# Reading a nanobody interface on a DUF2283 protein

The target was a DUF2283 domain-containing protein from Microbacterium, possibly a single domain of it: MRLTYDPEVDAAYMMLVDAIAPGQARHQVEVPHNDGIAGQFILDFTEEGKLLGLEILFASDTLPASVLAAAEPLQ

The starting binder was a nanobody of 117 residues: EVQLVESGGGLVQPGGSLTLSCAASGFTFSSYILAWYRQAPGKKRELVAYITTSGNTNYMKSVKGRFTISRDNAKNSVYLQMNSLRAEDTAVYYCAALLRLLRINYWGQGTLVTVSS

Co-folded model of the target and the binder:
């Protein structure tokens, strides 16, 4: 599992697999927003319904600073 | 050619209101998360608000309750209604279109909002 952070857009990605190929993620499920939580969470699945990863917006307001600091930079 | 063109910025007094608009072309607008970012002089650019393809929204803490993001997929446009403006809202505001699955971030050129007496 790998966590990456894109500071350009303040978005993080938690990959459950080592890599995600273009077109491999076929379905997205948005987690409904709740009061008090800044982040948007989006789950990415294969066509077969297997979970590939988790997208996080407002990552700097959602992830602990130590987690964010340890994340790999996104190219 | 992808374009995002912001408009509606200007000088406004504290407590005032402005509506920012962003007109988009060159991509499938309805498939992208739309967002507004802002950058004040000498400060890091920050995410202000987003609206997802399904219409879910959220805001940075300091603007929640004062700003409203909306989108009109028929007009390929995203808006930011800014009410109860404060001096700390002074910044260049950028429209962005995000397809995070493909790591695509499109940016507009920015529009300046100045909140001053």
């Amino acid at each position: 599992m790998r966590l990456t952070y894109d500071p350009e857009v303040d978005a993080a990605y938690m990959m459950l697999v080592d890599a995600i190929a273009p077109g491999q993620a076929r379905h997205q499920v948005e987690v409904p927003h709740n009061d008090g939580i800044a982040g948007q969470f989006i789950l990415d699945f294969t066509e077969e319904g297997k979970l590939l990863g988790l997208e996080i917006l407002f990552a700097s307001d959602t992830l602990p600073a130590s987690v964010l600091a340890a994340a790999e930079p996104l190219q | 050619e992808v374009q995002l063109v912001e408009s509606g910025g200007g000088l406004v007094q504290p407590g005032g209101s402005l509506t920012l608009s962003c007109a988009a072309s060159g991509f499938t607008f309805s498939s992208y998360i739309l967002a507004w970012y802002r950058q004040a002089p000498g400060k890091k650019r920050e995410l202000v608000a987003y609206i997802t393809t399904s219409g879910n929204t959220n805001y940075m803490k300091s603007v929640k309750g004062r700003f409203t993001i909306s989108r009109d997929n028929a007009k390929n446009s995203v808006y930011l209604q800014m009410n109860s403006l404060r001096a700390e809202d002074t910044a260049v505001y950028y429209c962005a279109a995000l397809l995070r699955l493909l790591r695509i971030n499109y940016w507009g050129q920015g529009t300046l909002v100045t909140v001053s007496s």

The site spanned several strands of the target and their neighboring loops. It mixed acidic residues, including Asp6, Glu8, Glu30 and Glu55, with nonpolar ones such as Val9, Leu57 and Phe58. The nanobody met it with its three binding loops, the CDRs, and part of its framework. CDR2 lay along the target's Glu30 and Gln40, while CDR3 reached its Asp6, Val9 and Leu74.

Residues are numbered sequentially along each chain, with no antibody numbering scheme. All structures and outcomes here were computed, and none has been checked by experiment.

## CDR2, CDR3 and the target's acids

The S54E/N105I mutant was predicted to engage the target less strongly than the starting design did. In CDR2, Ser54 had hydrogen-bonded to the target's Glu30, and in CDR3, Asn105 had bonded to the target's Asp6 and Glu8. The mutant could not be placed reliably. Repulsion between the new glutamate and Glu30 is plausible, although the two edits were not separated.

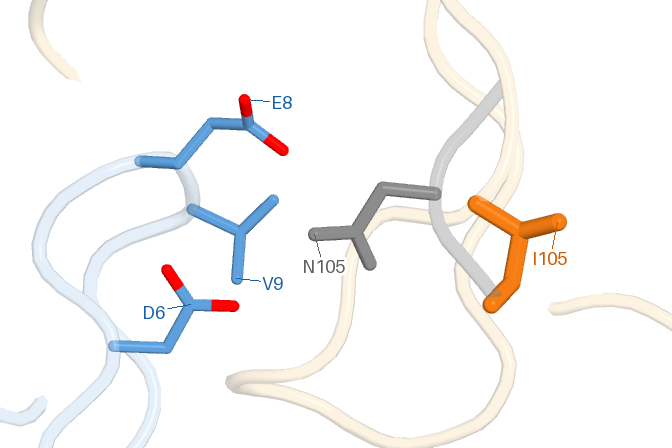
N105I laid onto the earlier design's pose, with the old side chain gray, the new one orange, and target residues Asp6, Glu8 and Val9 blue. Dashes in these pictures mark polar contacts in a single prediction; the text counts only contacts that most of the models share.

Consider S54K/R100L, which improved predicted binding over the start. The binder's Lys54 lay against the target's Glu30, a suitable neighbor for a positive charge, and hydrogen-bonded to the backbone of target Gln28. In CDR3, Arg100 gave up a salt bridge to target Asp6, and leucine settled against target Ala11, Glu55 and Leu57. Better charge matching, nonpolar packing or both may have outweighed the hydrogen bonds lost elsewhere. This became the best design so far.

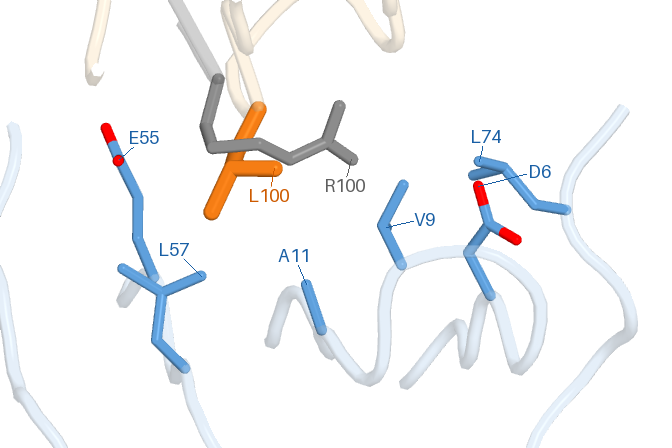
R100L among target residues Asp6, Ala11, Glu55 and Leu57.

By the prediction, T53R/R103M would make binding far weaker, and it was dropped. The binder's Thr53 had only grazed target Gln28 and Glu30, while its Arg103 had rested on target Leu74, close to the like charge of target Arg2. No dependable pose emerged, and those modest contacts do not explain so large a loss.

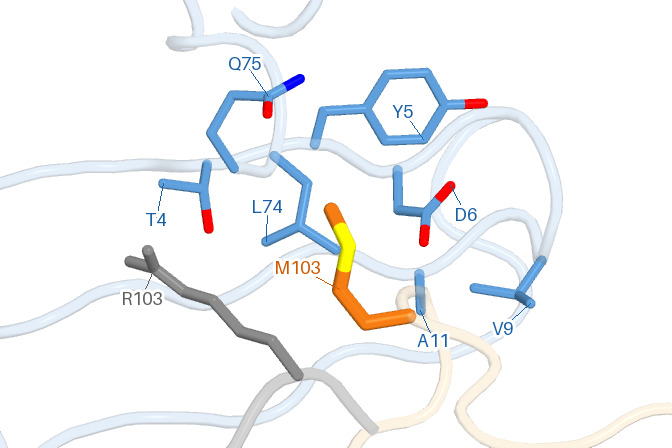
R103M laid onto the earlier design's pose, near target Thr4, Leu74 and Gln75.

The T52Y/N56S mutant engaged the target less strongly in the model than the best design so far. In CDR2, Ser56 preserved asparagine's hydrogen bond to target Glu30. Tyr52 lost threonine's bond to that acid, bonding to target Gln28 and touching target Ile42 instead, and the binder's Lys54 also came away from Glu30. The large ring may have disturbed a snug polar cluster. Neither edit was kept.

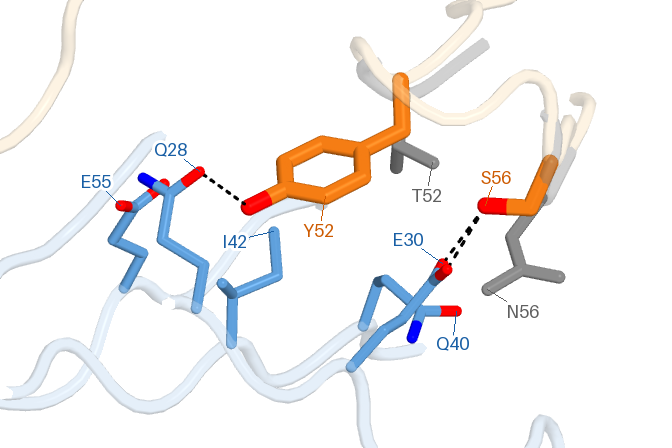
T52Y/N56S with target Gln28, Glu30, Gln40 and Ile42.

## Around the target's Leu74, Leu57 and Phe58

Take R103G, which left predicted binding about the same and was not adopted. Glycine removed the binder's positive charge near target Arg2, but also most of the contact with target Leu74. The two effects may have cancelled, or both may have been small. Either way, the arginine side chain appeared dispensable.

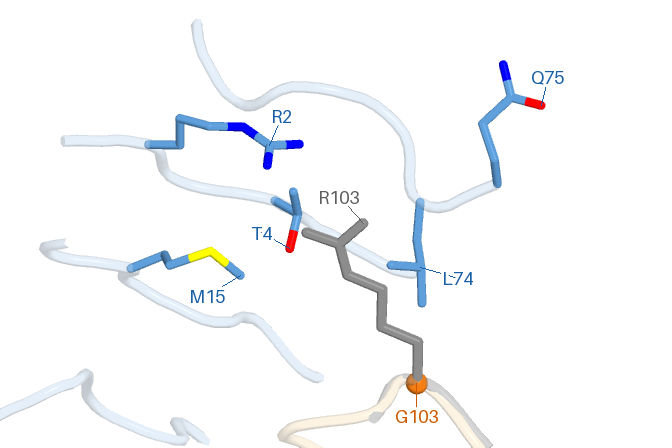
R103G with target Arg2, Leu74 and Gln75.

On this prediction, N58W/R103I would weaken binding greatly, so the best design so far stood. In CDR2, Asn58 had hydrogen-bonded to the backbone of target Ala38, and a bulky tryptophan might not fit so close to the main chain. Isoleucine also replaced the arginine beside target Leu74, however, and without a trustworthy pose the loss could not be assigned to either edit.

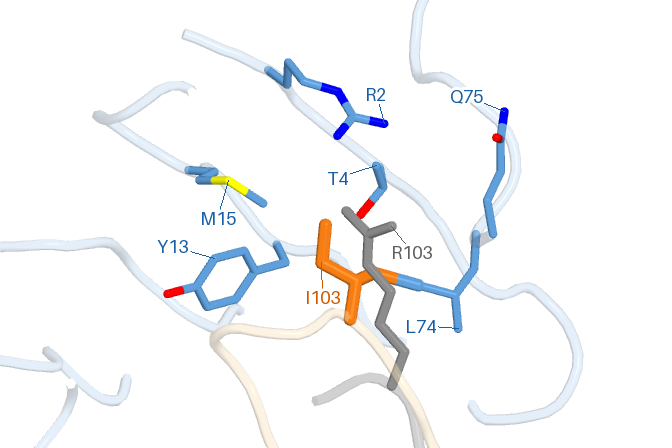
R103I with target Arg2, Tyr13, Met15 and Leu74.

The Y59W/L100F mutant was expected to hold the target less strongly than the best design so far, and was set aside. The binder's Trp59 brushed target Phe58 as lightly as tyrosine had, and its Phe100 met the same target residues as leucine: Ala11, Glu55 and Leu57. A rigid ring may fit that patch less well, but the contacts offer no clear explanation.

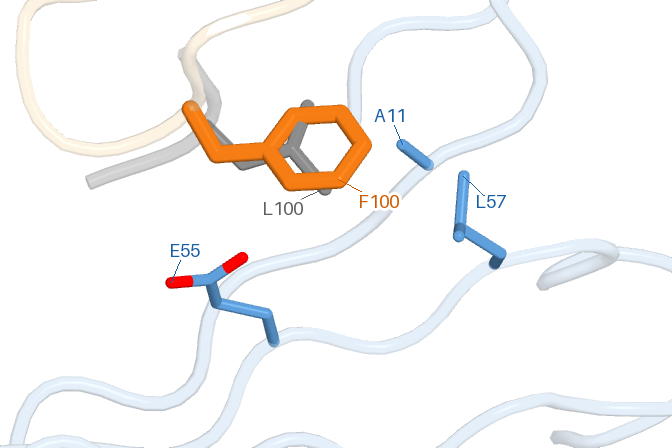
L100F against target Ala11, Glu55 and Leu57.

Consider T52L/R103I, which made modelled binding much worse and was discarded. No reliable placement was found. Leucine lacks the hydroxyl that made the binder's Thr52 a good hydrogen-bond partner for target Glu30, which suggests one cause. The isoleucine at binder position 103 was never tried alone and could also have contributed.

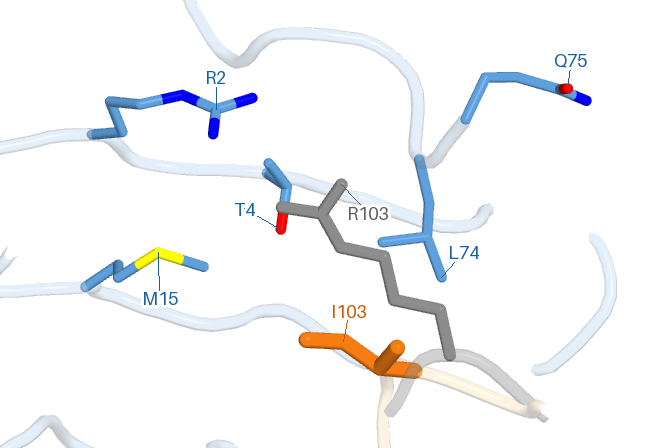
R103I with target Arg2, Thr4, Leu74 and Gln75.

As computed, T52H/L100Y would make binding far weaker, and it went no further. Its position on the target was uncertain. Both edits put rings where smaller binder side chains had fitted, Thr52 beside target Glu30 and Gln40, and Leu100 beside target Ala11 and Leu57. Crowding at either spot would agree with the earlier mutants that carried aromatic residues there.

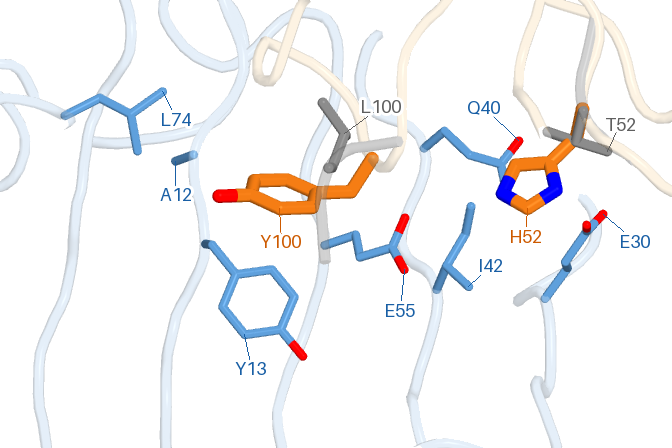
T52H/L100Y laid onto the earlier design's pose, with target Tyr13, Glu30, Gln40 and Glu55.

## The strands bearing Tyr13, Gln40 and Glu55

The L101R/R103Q mutant was predicted to engage the target more strongly than the best design so far. In CDR3, Leu101 had lain against target Tyr13, Ile20, Ala25 and Asp44. Arginine kept the Tyr13 and Asp44 contacts and added a salt bridge to target Glu55, its long stem and charged tip suiting a partly aromatic, partly acidic surface. The binder's Gln103 stayed on target Leu74 without setting a positive charge near target Arg2, and its Leu102 gained contact with target Ile20. Both edits were carried forward.

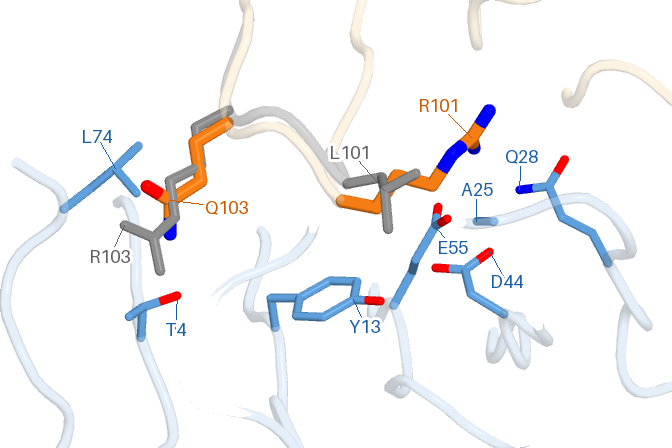
L101R/R103Q with target Tyr13, Asp44, Glu55 and Leu74.

Take Y50Q/T52R, which sharply worsened predicted binding and was not retained. In CDR2, Tyr50 had hydrogen-bonded to target Gln40 and spread its ring across Gln40, Leu57 and Phe58, whereas glutamine kept only Leu57. The binder's Arg52 left target Glu30 for a salt bridge with Glu55, and its Lys54 lost the backbone bond to target Gln28. A new salt bridge apparently could not pay for so much lost fit.

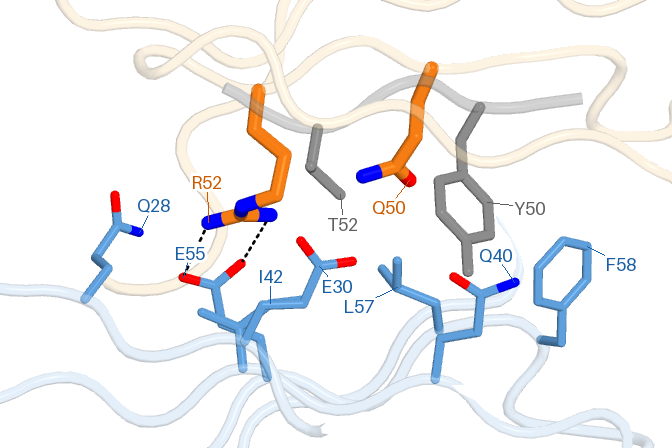
Y50Q/T52R with target Glu30, Gln40, Glu55, Leu57 and Phe58.

On this prediction, I33T/R101L would make binding much weaker, so both edits were dropped. In CDR1, Ile33 had leaned on target Leu57, which the smaller threonine scarcely reached. Returning binder position 101 to leucine restored contact with target Ala25 but removed the salt bridge to Glu55. Either loss could have mattered.

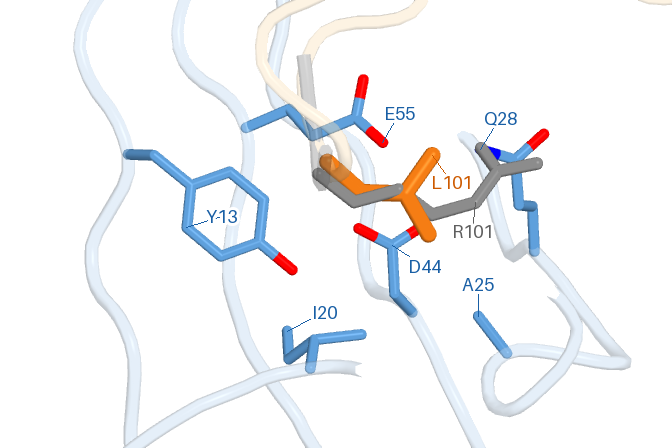
R101L with target Tyr13, Ala25, Asp44 and Glu55.

## The target's loops and neighboring strands

The N105V mutant engaged the target more strongly in the model than the best design so far, and took its place. In CDR3, Asn105 had hydrogen-bonded to target Asp6 while touching target Val9. Valine gave up the bond and kept the contact, so a nonpolar partner probably suited Val9 better. Other binder residues shifted too: Asn58 gained contact with target Phe58, while Ile33, Thr52 and Trp107 each lost some packing.

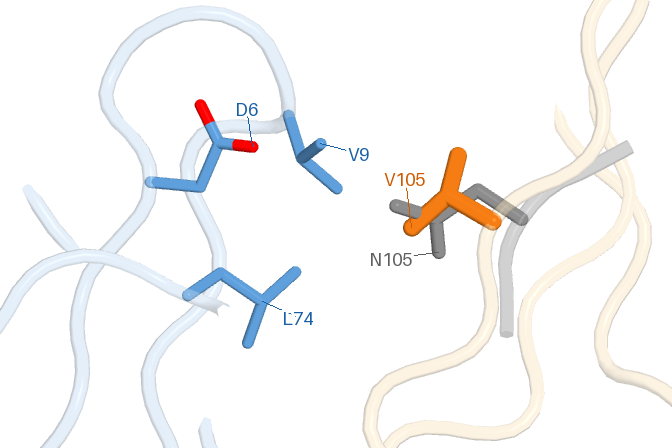
N105V with target Asp6, Val9 and Leu74.

Consider Y59M, which left computed binding essentially unchanged and was not kept. Like tyrosine before it, methionine at this CDR2 position only skimmed target Phe58, suggesting that the side chain had little part in the interface.

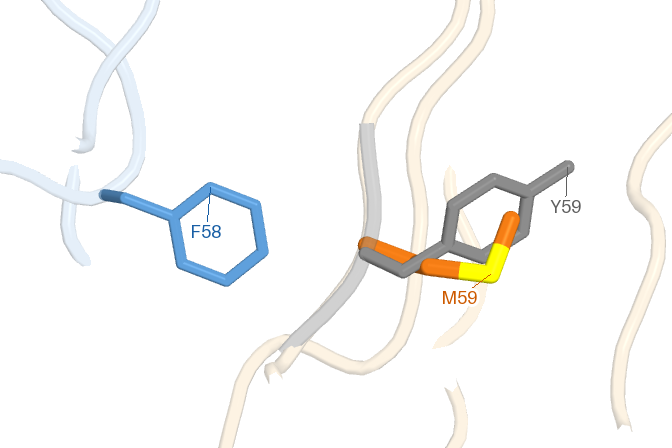
Y59M beside target Phe58.

By the prediction, I33M would make binding far weaker, and isoleucine stayed. The binder's Ile33 by now made only glancing contact with target Ile42, Glu55 and Leu57, yet the mutant had no convincing pose. Those contacts do not account for the loss. Isoleucine's particular shape might support the surrounding binder loops.

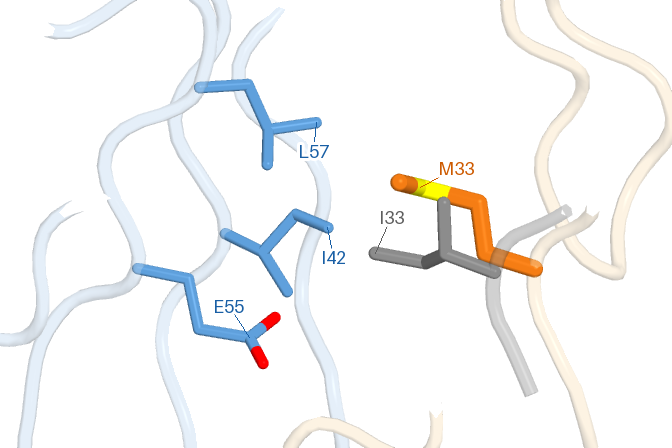
I33M with target Ile42, Glu55 and Leu57.

The R101W/L102I mutant was predicted to bind less strongly than the best design so far, and was left behind. The binder's Ile102 kept leucine's contacts with target Ile20 and Pro22. Its Trp101 retained target Tyr13 and Asp44 and spread over the loop from Ile20 to Ala25, but could not form the salt bridge to Glu55. Broader coverage may have been a poor trade for that charge pair.

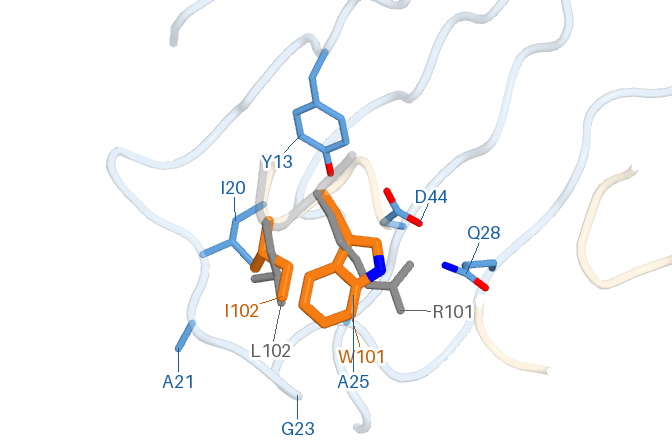
R101W/L102I with target Tyr13, Ile20, Ala25 and Asp44.

Take N58I/L102H, which greatly worsened predicted binding and was not carried forward. The binder lost a polar side chain where Asn58 had bonded to the backbone of target Ala38, and gained one where Leu102 had met the nonpolar target residues Ile20 and Pro22. Either mismatch could be responsible, but the pose was too uncertain to tell.

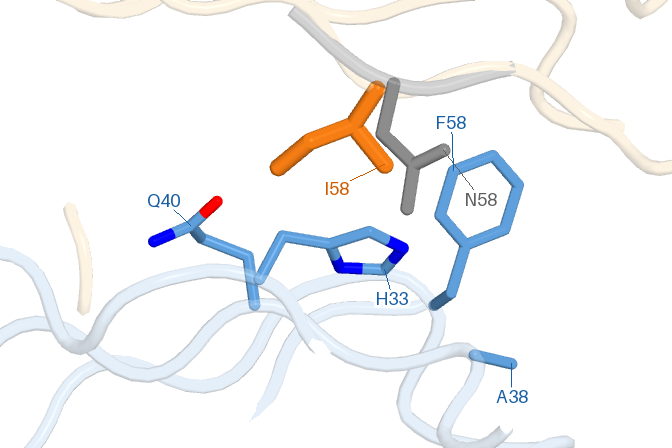
N58I laid onto the earlier design's pose, with target His33, Ala38, Gln40 and Phe58.

## The whole interface

The best design overall carried S54K/R100L/L101R/R103Q/N105V. It ranked far above the start in predicted binding, and its interface was modelled with confidence.

Its sequence was: EVQLVESGGGLVQPGGSLTLSCAASGFTFSSYILAWYRQAPGKKRELVAYITTKGNTNYMKSVKGRFTISRDNAKNSVYLQMNSLRAEDTAVYYCAALLLRLQIVYWGQGTLVTVSS

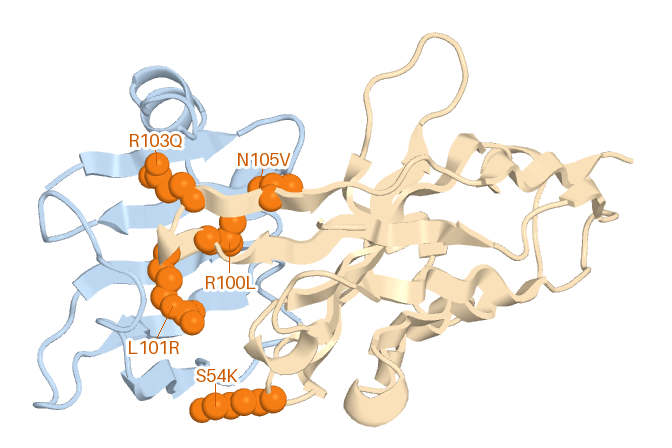
The final complex, with the target pale blue, the binder pale orange and the side chains that differ from the start as orange spheres.

In CDR2, the predictions favored polar side chains around the target's Glu30: a compact Thr52, Asn56 and a positive Lys54. Nearby, the binder's Tyr50 covered target Gln40, Leu57 and Phe58, and its Asn58 bonded to the target backbone. The framework contributed as well, with Leu47 and Met60 against target Phe58, Tyr37 on target Val9, and Arg45 paired with target Glu8.

In CDR3, they favored aliphatic side chains on nonpolar patches: Leu98 and Val105 on target Val9, Leu100 on target Ala11 and Leu57, and Leu102 on target Ile20 and Pro22. Among these, Arg101 supplied a positive charge for target Glu55, and a neutral Gln103 touched target Leu74 while bonding to the backbone of Gln75.

The predictions argued against replacing the binder's Ile33, however light its contacts looked. More tentatively, since these edits came in pairs, they disfavored an acid at binder position 54, larger residues at 52, hydrophobic ones at 58, aromatic rings at 100, and the loss of either the ring at 50 or the positive charge at 101.